A nanobody against a hydrogenase expression/formation protein

The target is a hydrogenase expression/formation protein from Gammaproteobacteria, possibly a single domain of it. All structures and binding outcomes here are computed predictions, not laboratory measurements.

Target: MPSTLIRLMIEQQDYPVVDTTTLDDFLQAQPHSVLFFTGDPKKYPESDDVAVILPELAAHFAGRFRVAVVAREAEEALQQRFPFSSWPALVFLRGEHYLGAITRVQNWSDYLGEIERLLGAEALHLRGVGIPVIATGVVQG

Starting nanobody: QVQLVESGGGLVQAGGSLRLSCAASGSIAGALLAGWYRQAPGKQRELVAAILRSGFIMYADSVKGRFTLSRDNAKNTVYLQMNSLKPEDTAVYYCNVLTEGRYWGQGTQVTVSS

Folding the sequences together gives this model.
Amino acid sequence: MPSTLIRLMIEQQDYPVVDTTTLDDFLQAQPHSVLFFTGDPKKYPESDDVAVILPELAAHFAGRFRVAVVAREAEEALQQRFPFSSWPALVFLRGEHYLGAITRVQNWSDYLGEIERLLGAEALHLRGVGIPVIATGVVQG
Amino acid sequence: QVQLVESGGGLVQAGGSLRLSCAASGSIAGALLAGWYRQAPGKQRELVAAILRSGFIMYADSVKGRFTLSRDNAKNTVYLQMNSLKPEDTAVYYCNVLTEGRYWGQGTQVTVSS
Repeated sequence: MPSTLIRLMIEQQDYPVVDTTTLDDFLQAQPHSVLFFTGDPKKYPESDDVAVILPELAAHFAGRFRVAVVAREAEEALQQRFPFSSWPALVFLRGEHYLGAITRVQNWSDYLGEIERLLGAEALHLRGVGIPVIATGVVQG
Repeated sequence: QVQLVESGGGLVQAGGSLRLSCAASGSIAGALLAGWYRQAPGKQRELVAAILRSGFIMYADSVKGRFTLSRDNAKNTVYLQMNSLKPEDTAVYYCNVLTEGRYWGQGTQVTVSS
């Protein structure tokens, strides 16, 4: 069950909720997509923080990506397809190609810098590990 | 409905300090977001600093290390301590509180001369 805050964010922003059967259609509809993996908000309270920040990030980047929330029942399967190590996560894609993830709540400037890098990056084609592990276990404030 | 009143802006020379205050007409302890945005002439409004419901505080990269956001729940007031001010910090600063709705103050001008 999503938290009250995550449910309100989805309704207010009219974000689609995707699962394994609807994801590919969503990804094909625009060049860049962001998937919000909330996890269980009772286990990962930072999920509410990211839910507050995500609309602000989307507005800042003025439509350079579209947001979808991952259905809770699809999270395990889709995490296998787009691996990340910590919850919650924002997964960035160009078409079907995994660009990287931003996990946990981050400082505003770190979001802006990393999103610019990910949106400007080539898809990860084995050139190397370009995905930083940001804020693994770090709480700022 | 929440009303927000900003104070503390003004003219200051580069390297100086100012402290902005935002007094809320109601409790901000449960706000989803409380903080400061700024808008320079001809530019988009941008986030400066915000505190989230969890207590996590975020800063724009351009102000990190120079500005400090704090909150006094007893006074329903949010503060922005601005040190080492630069001319590029010149802007109208707006208090913003997100609860069931998003509320904005009227703005306070900060002008940093070189």

Numbering runs sequentially along each chain. The binder's L32, L33 and L52 rest against target L5, V52, D49 and I53, while its L47, F56 and M58 cover target V105 through W108. Binder Y37 and R102 pair with target E56, R53 with target D48, and S54 with target D49. This design is the first baseline, the best so far against which a mutant is judged. All edits are in the binder.

1. What does S54V do in CDR2, where serine hydrogen-bonds to target D49? The mutant is a poorer predicted binder, with no reliable pose. Valine has no hydroxyl to offer a carboxylate, which probably explains the loss.

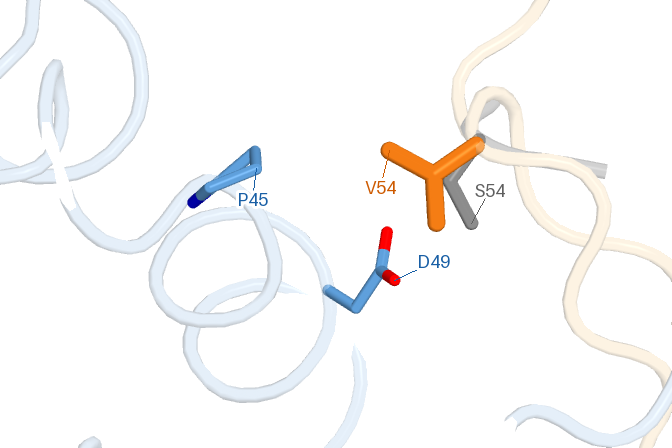
S54V overlaid on the baseline pose near target P45 and D49, with the old side chain gray, the new one orange and target residues blue. The close-ups each come from a single predicted structure, whose polar contacts are dashed; the text follows the consensus of the predictions, so the two can differ.

2. How do F56L, I57S and E100V fare together? In CDR2, F56 lies against target V105, Q106 and N107, and I57 grazes target N107, while E100 in CDR3 has no lasting contact. The modelled interface deteriorates and the pose becomes uncertain. This mutant cannot tell us which edit is responsible.

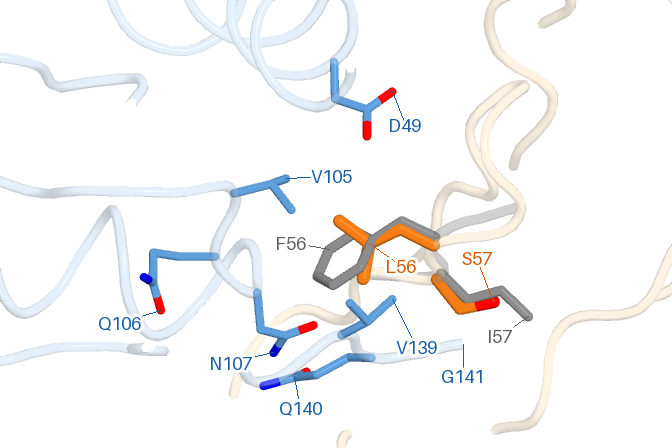
F56L and I57S overlaid on the baseline pose, near target D49, V105 to N107 and V139 to G141.

3. What happens with F56L alone, replacing the ring that covers target V105 to N107? It too is a poorer predicted binder without a dependable pose. Leucine is still hydrophobic, but likely cannot match the ring's broad, flat surface.

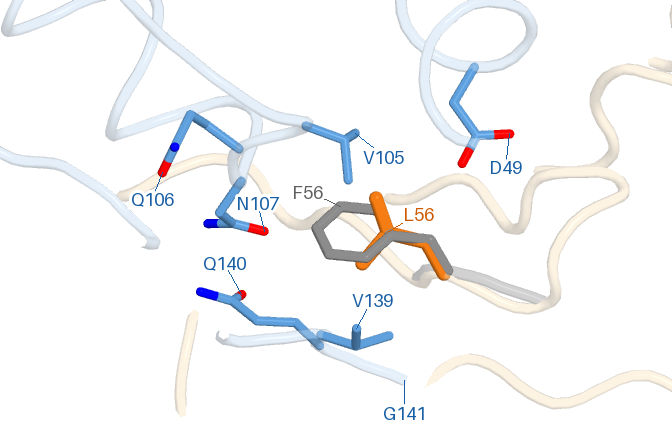
F56L overlaid on the baseline pose, near target D49, V105 to N107 and V139 to G141.

4. What comes of L32Y, L98M and T99I? L32 in CDR1 leans on target L5; in CDR3, L98 skims target V52 and T99 has no steady partner. The modelled interface improves, and all three edits enter the baseline. Y32 now reaches target V52 as well as L5, M98 settles against that same valine, and I99 remains without a partner. Binder R53 and S54 gain backbone hydrogen bonds to target D49. Longer side chains may cover the hydrophobic patch more fully, though no single edit can be credited here.

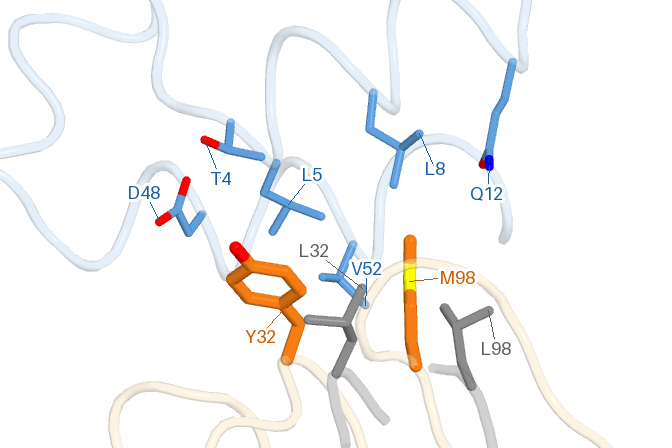
L32Y and L98M with target T4, L5, L8, Q12, D48 and V52.

5. How does M58H fare in CDR2, where methionine nestles among target I53, N107 and W108? It is a far poorer predicted binder, and no trustworthy pose emerges. A rigid, polar ring probably suits this largely hydrophobic spot less than a flexible chain does.

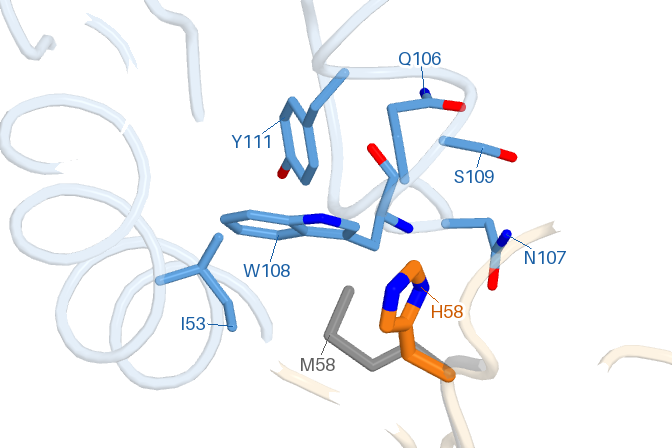
M58H overlaid on the baseline pose, near target I53, Q106 to S109 and Y111.

6. What does I57S do by itself, given that isoleucine only brushes target N107? The modelled interface deteriorates. Serine keeps the same faint touch, so the contacts offer no explanation; isoleucine may help hold the strand in shape.

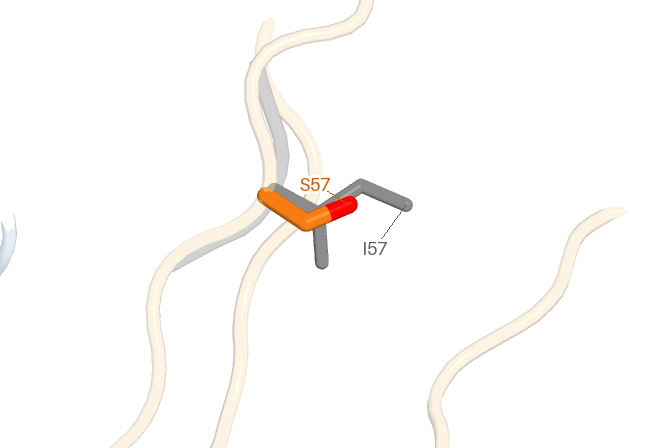
I57S, with no target residue close enough to draw.

7. What does F56L do on the baseline containing Y32, M98 and I99, with the ring still against target V105 to N107? The mutant is a far poorer predicted binder and has no clear pose. Those earlier edits apparently cannot make up for the missing ring.

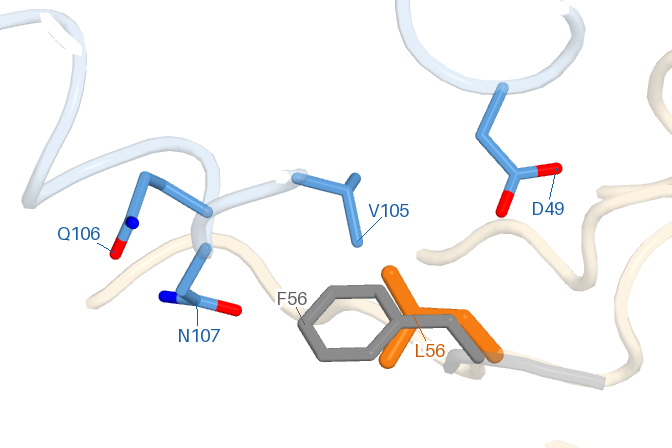
F56L overlaid on the baseline pose, near target D49 and V105 to N107.

8. What follows from E100V alone, where glutamate now just reaches target L8? The modelled interface deteriorates. The nanobody adopts a different pose, with V100 against target N107. Trading a charge for a hydrophobic group may encourage this alternative placement.

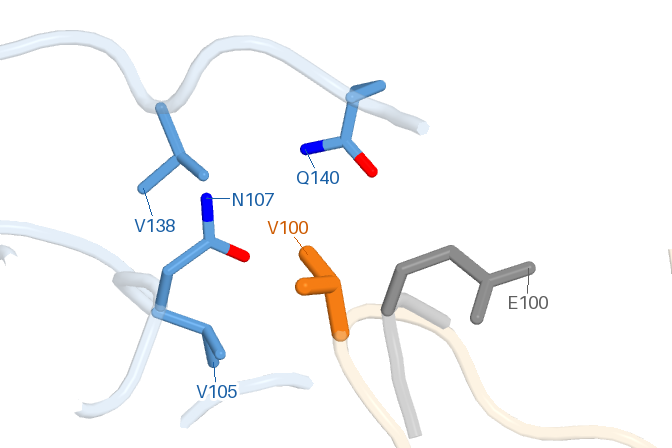
E100V with the old binder overlaid on the mutant's pose, near target V105, N107, V138 and Q140.

9. How does Y59W fare at this CDR2 position, which makes a backbone hydrogen bond to target N107? The mutant is a better predicted binder and becomes the baseline. W59 keeps that bond, while binder M58 loses its packing against target N107 and binder D61 against target S109. The contacts do not account for the gain.

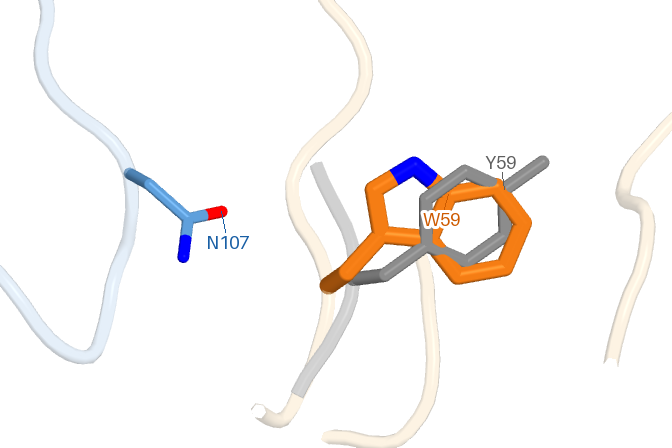
Y59W with the old binder overlaid on the mutant's pose, near target N107.

10. What does I57S do with W59 nearby, when isoleucine still only grazes target N107? The modelled interface deteriorates. S57 lightly touches target N107 and W108, but binder Y32 leaves target V52, and binder S54 loses its backbone bond to target D49. These distant changes fit a supporting role for isoleucine.

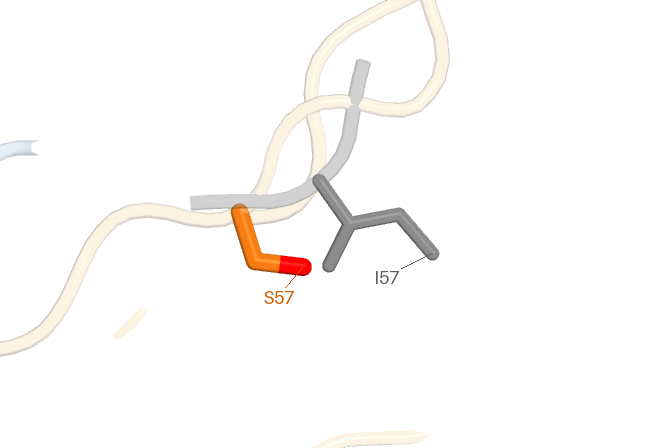
I57S, shown without target residues because none is close enough.

11. What happens with Y32L, restoring leucine where tyrosine spans target L5 and V52? The result is a far poorer predicted binder whose placement is uncertain. This isolates tyrosine's value in the current baseline, probably because it reaches across the patch more fully than leucine.

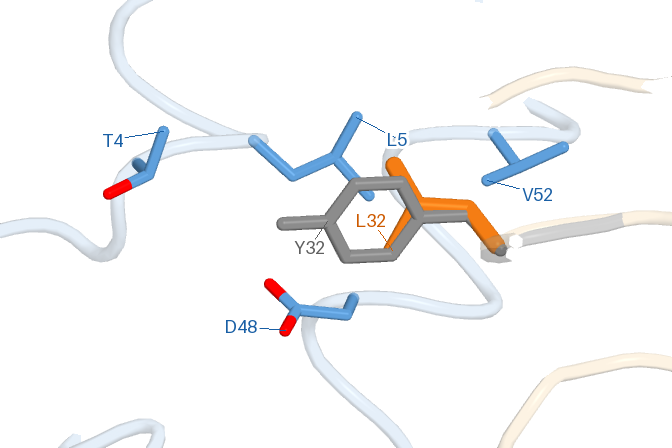
Y32L overlaid on the baseline pose, near target T4, L5, D48 and V52.

12. What does G101S do in CDR3, where glycine skims target Q12? The modelled interface improves greatly, and S101 joins the baseline. Serine has no lasting target contact, so direct interactions do not explain this. Replacing flexible glycine may steady the loop beside binder R102.

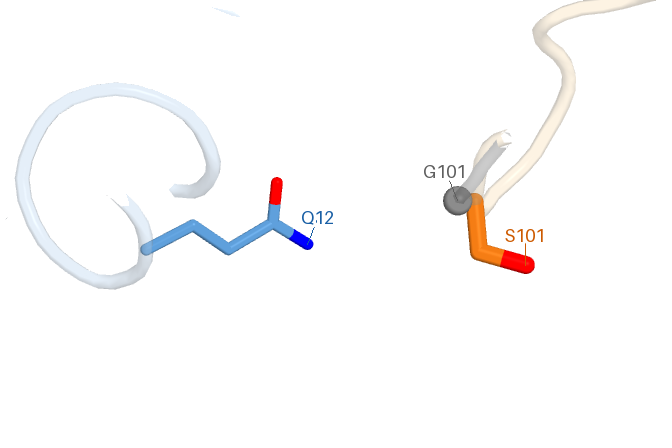
G101S with target Q12.

13. How does L52V fare in CDR2, where leucine presses against target D49 and I53? It is a much poorer predicted binder, lacking a reliable pose. Valine is shorter and branches closer to the backbone, so it likely leaves a gap.

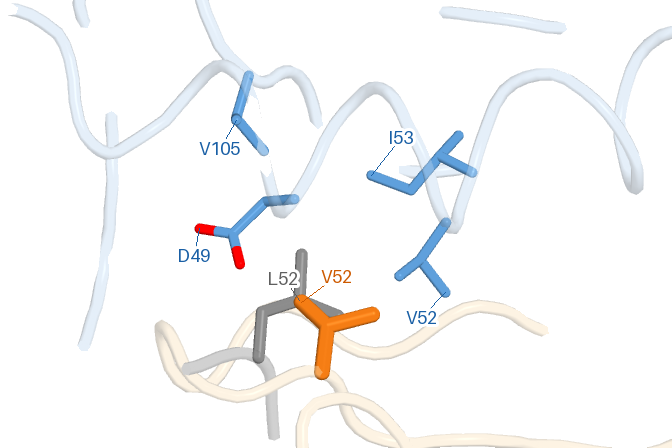
L52V with target D49, V52, I53 and V105.

14. What comes of combining I57S, E100V and S101T? I57 brushes target N107, E100 brushes target L8 and Q12, and S101 has no steady partner. The modelled interface deteriorates sharply. S57 and V100 make only faint contacts, T101 makes none that lasts, and binder S54 loses its backbone bond to target D49. I57S and E100V each did harm alone, so threonine's share is unknown.

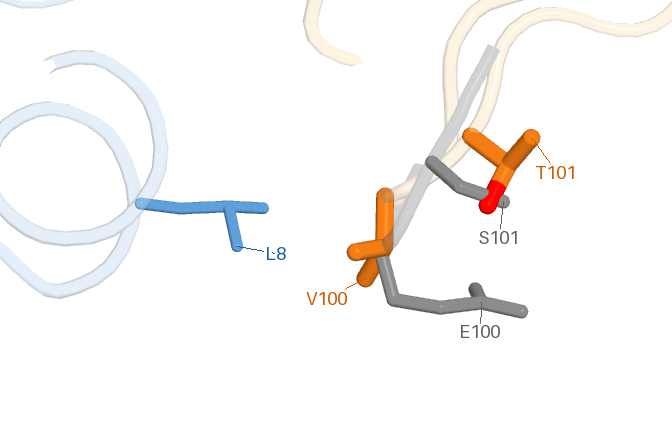
E100V and S101T with target L8.

15. What does Y32T do, now that the ring lies against target L5, D48 and V52? The mutant is a far poorer predicted binder. T32 retains only target L5, the pose shifts, and binder R102 loses its hydrogen bond to target V52's backbone and its packing against target E56. Like leucine, threonine seems too small to span the patch.

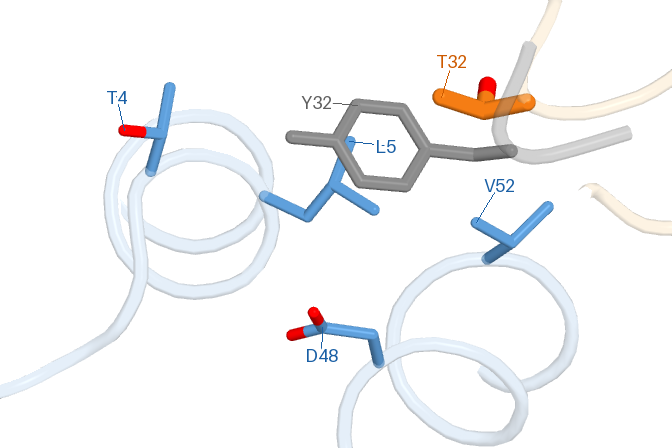
Y32T with target T4, L5, D48 and V52.

16. How do L33F, L52F and R53Y fare together? L33 in CDR1 rests on target V52, L52 on target D49 and I53, and R53 makes a backbone hydrogen bond to target D49. The modelled interface holds about level, and the baseline stays. F33 and Y53 preserve the old contacts, while F52 trades target I53 for V52. Binder S54 gains target P45 and E46, and binder M58 regains target N107, but binder Y32, L47 and F56 lose target V52, W108 and N107, respectively. Gains and losses may cancel.

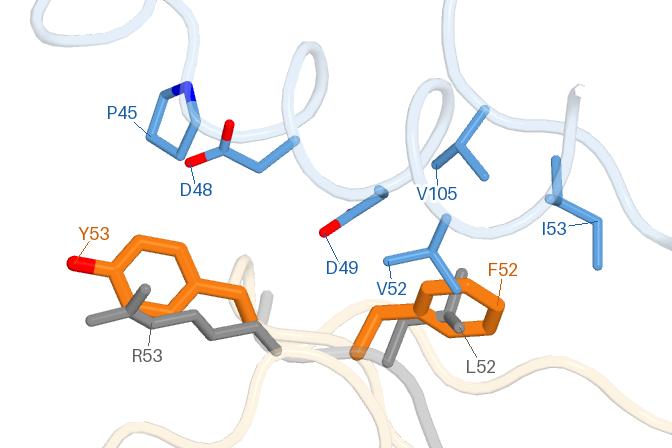
L52F and R53Y with target P45, D48, D49, V52, I53 and V105.

The best design is mutant 12, carrying L32Y, Y59W, L98M, T99I and G101S. It is a far better predicted binder than the start, with a confidently modelled interface.

Final nanobody: QVQLVESGGGLVQAGGSLRLSCAASGSIAGAYLAGWYRQAPGKQRELVAAILRSGFIMWADSVKGRFTLSRDNAKNTVYLQMNSLKPEDTAVYYCNVMIESRYWGQGTQVTVSS

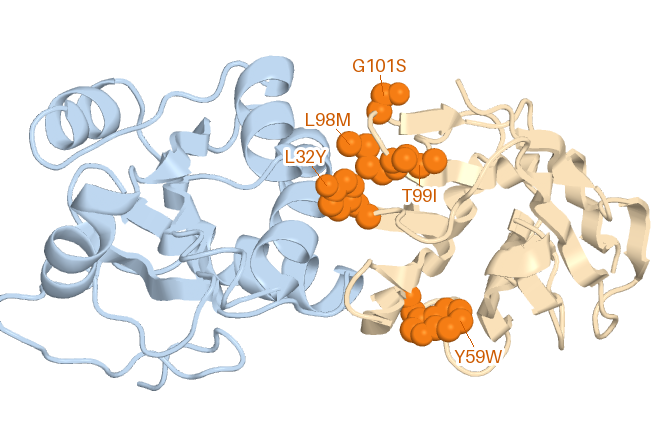
The final complex, with the target pale blue, the binder pale orange and side chains that differ from the start as orange spheres.

What does this target want? The predictions favor broad hydrophobic coverage: binder Y32 across target L5, D48 and V52, an aromatic F56 over target V105 to N107, a flexible M58 among target I53, W108 and Y111, and at least leucine's reach at binder position 52. Binder L33 and M98 add to the cover on target V52, and binder L47 rests on target W108.

The target's acidic residues take polar partners in the model, with binder S54 on target D49, and binder Y37 and R102 on target E56. The predictions also favor binder W59, I57, E100 and S101, although direct contacts explain little of their value. They argue against shrinking binder positions 32, 52, 56 or 57, placing histidine at 58, or putting valine in place of S54 or E100.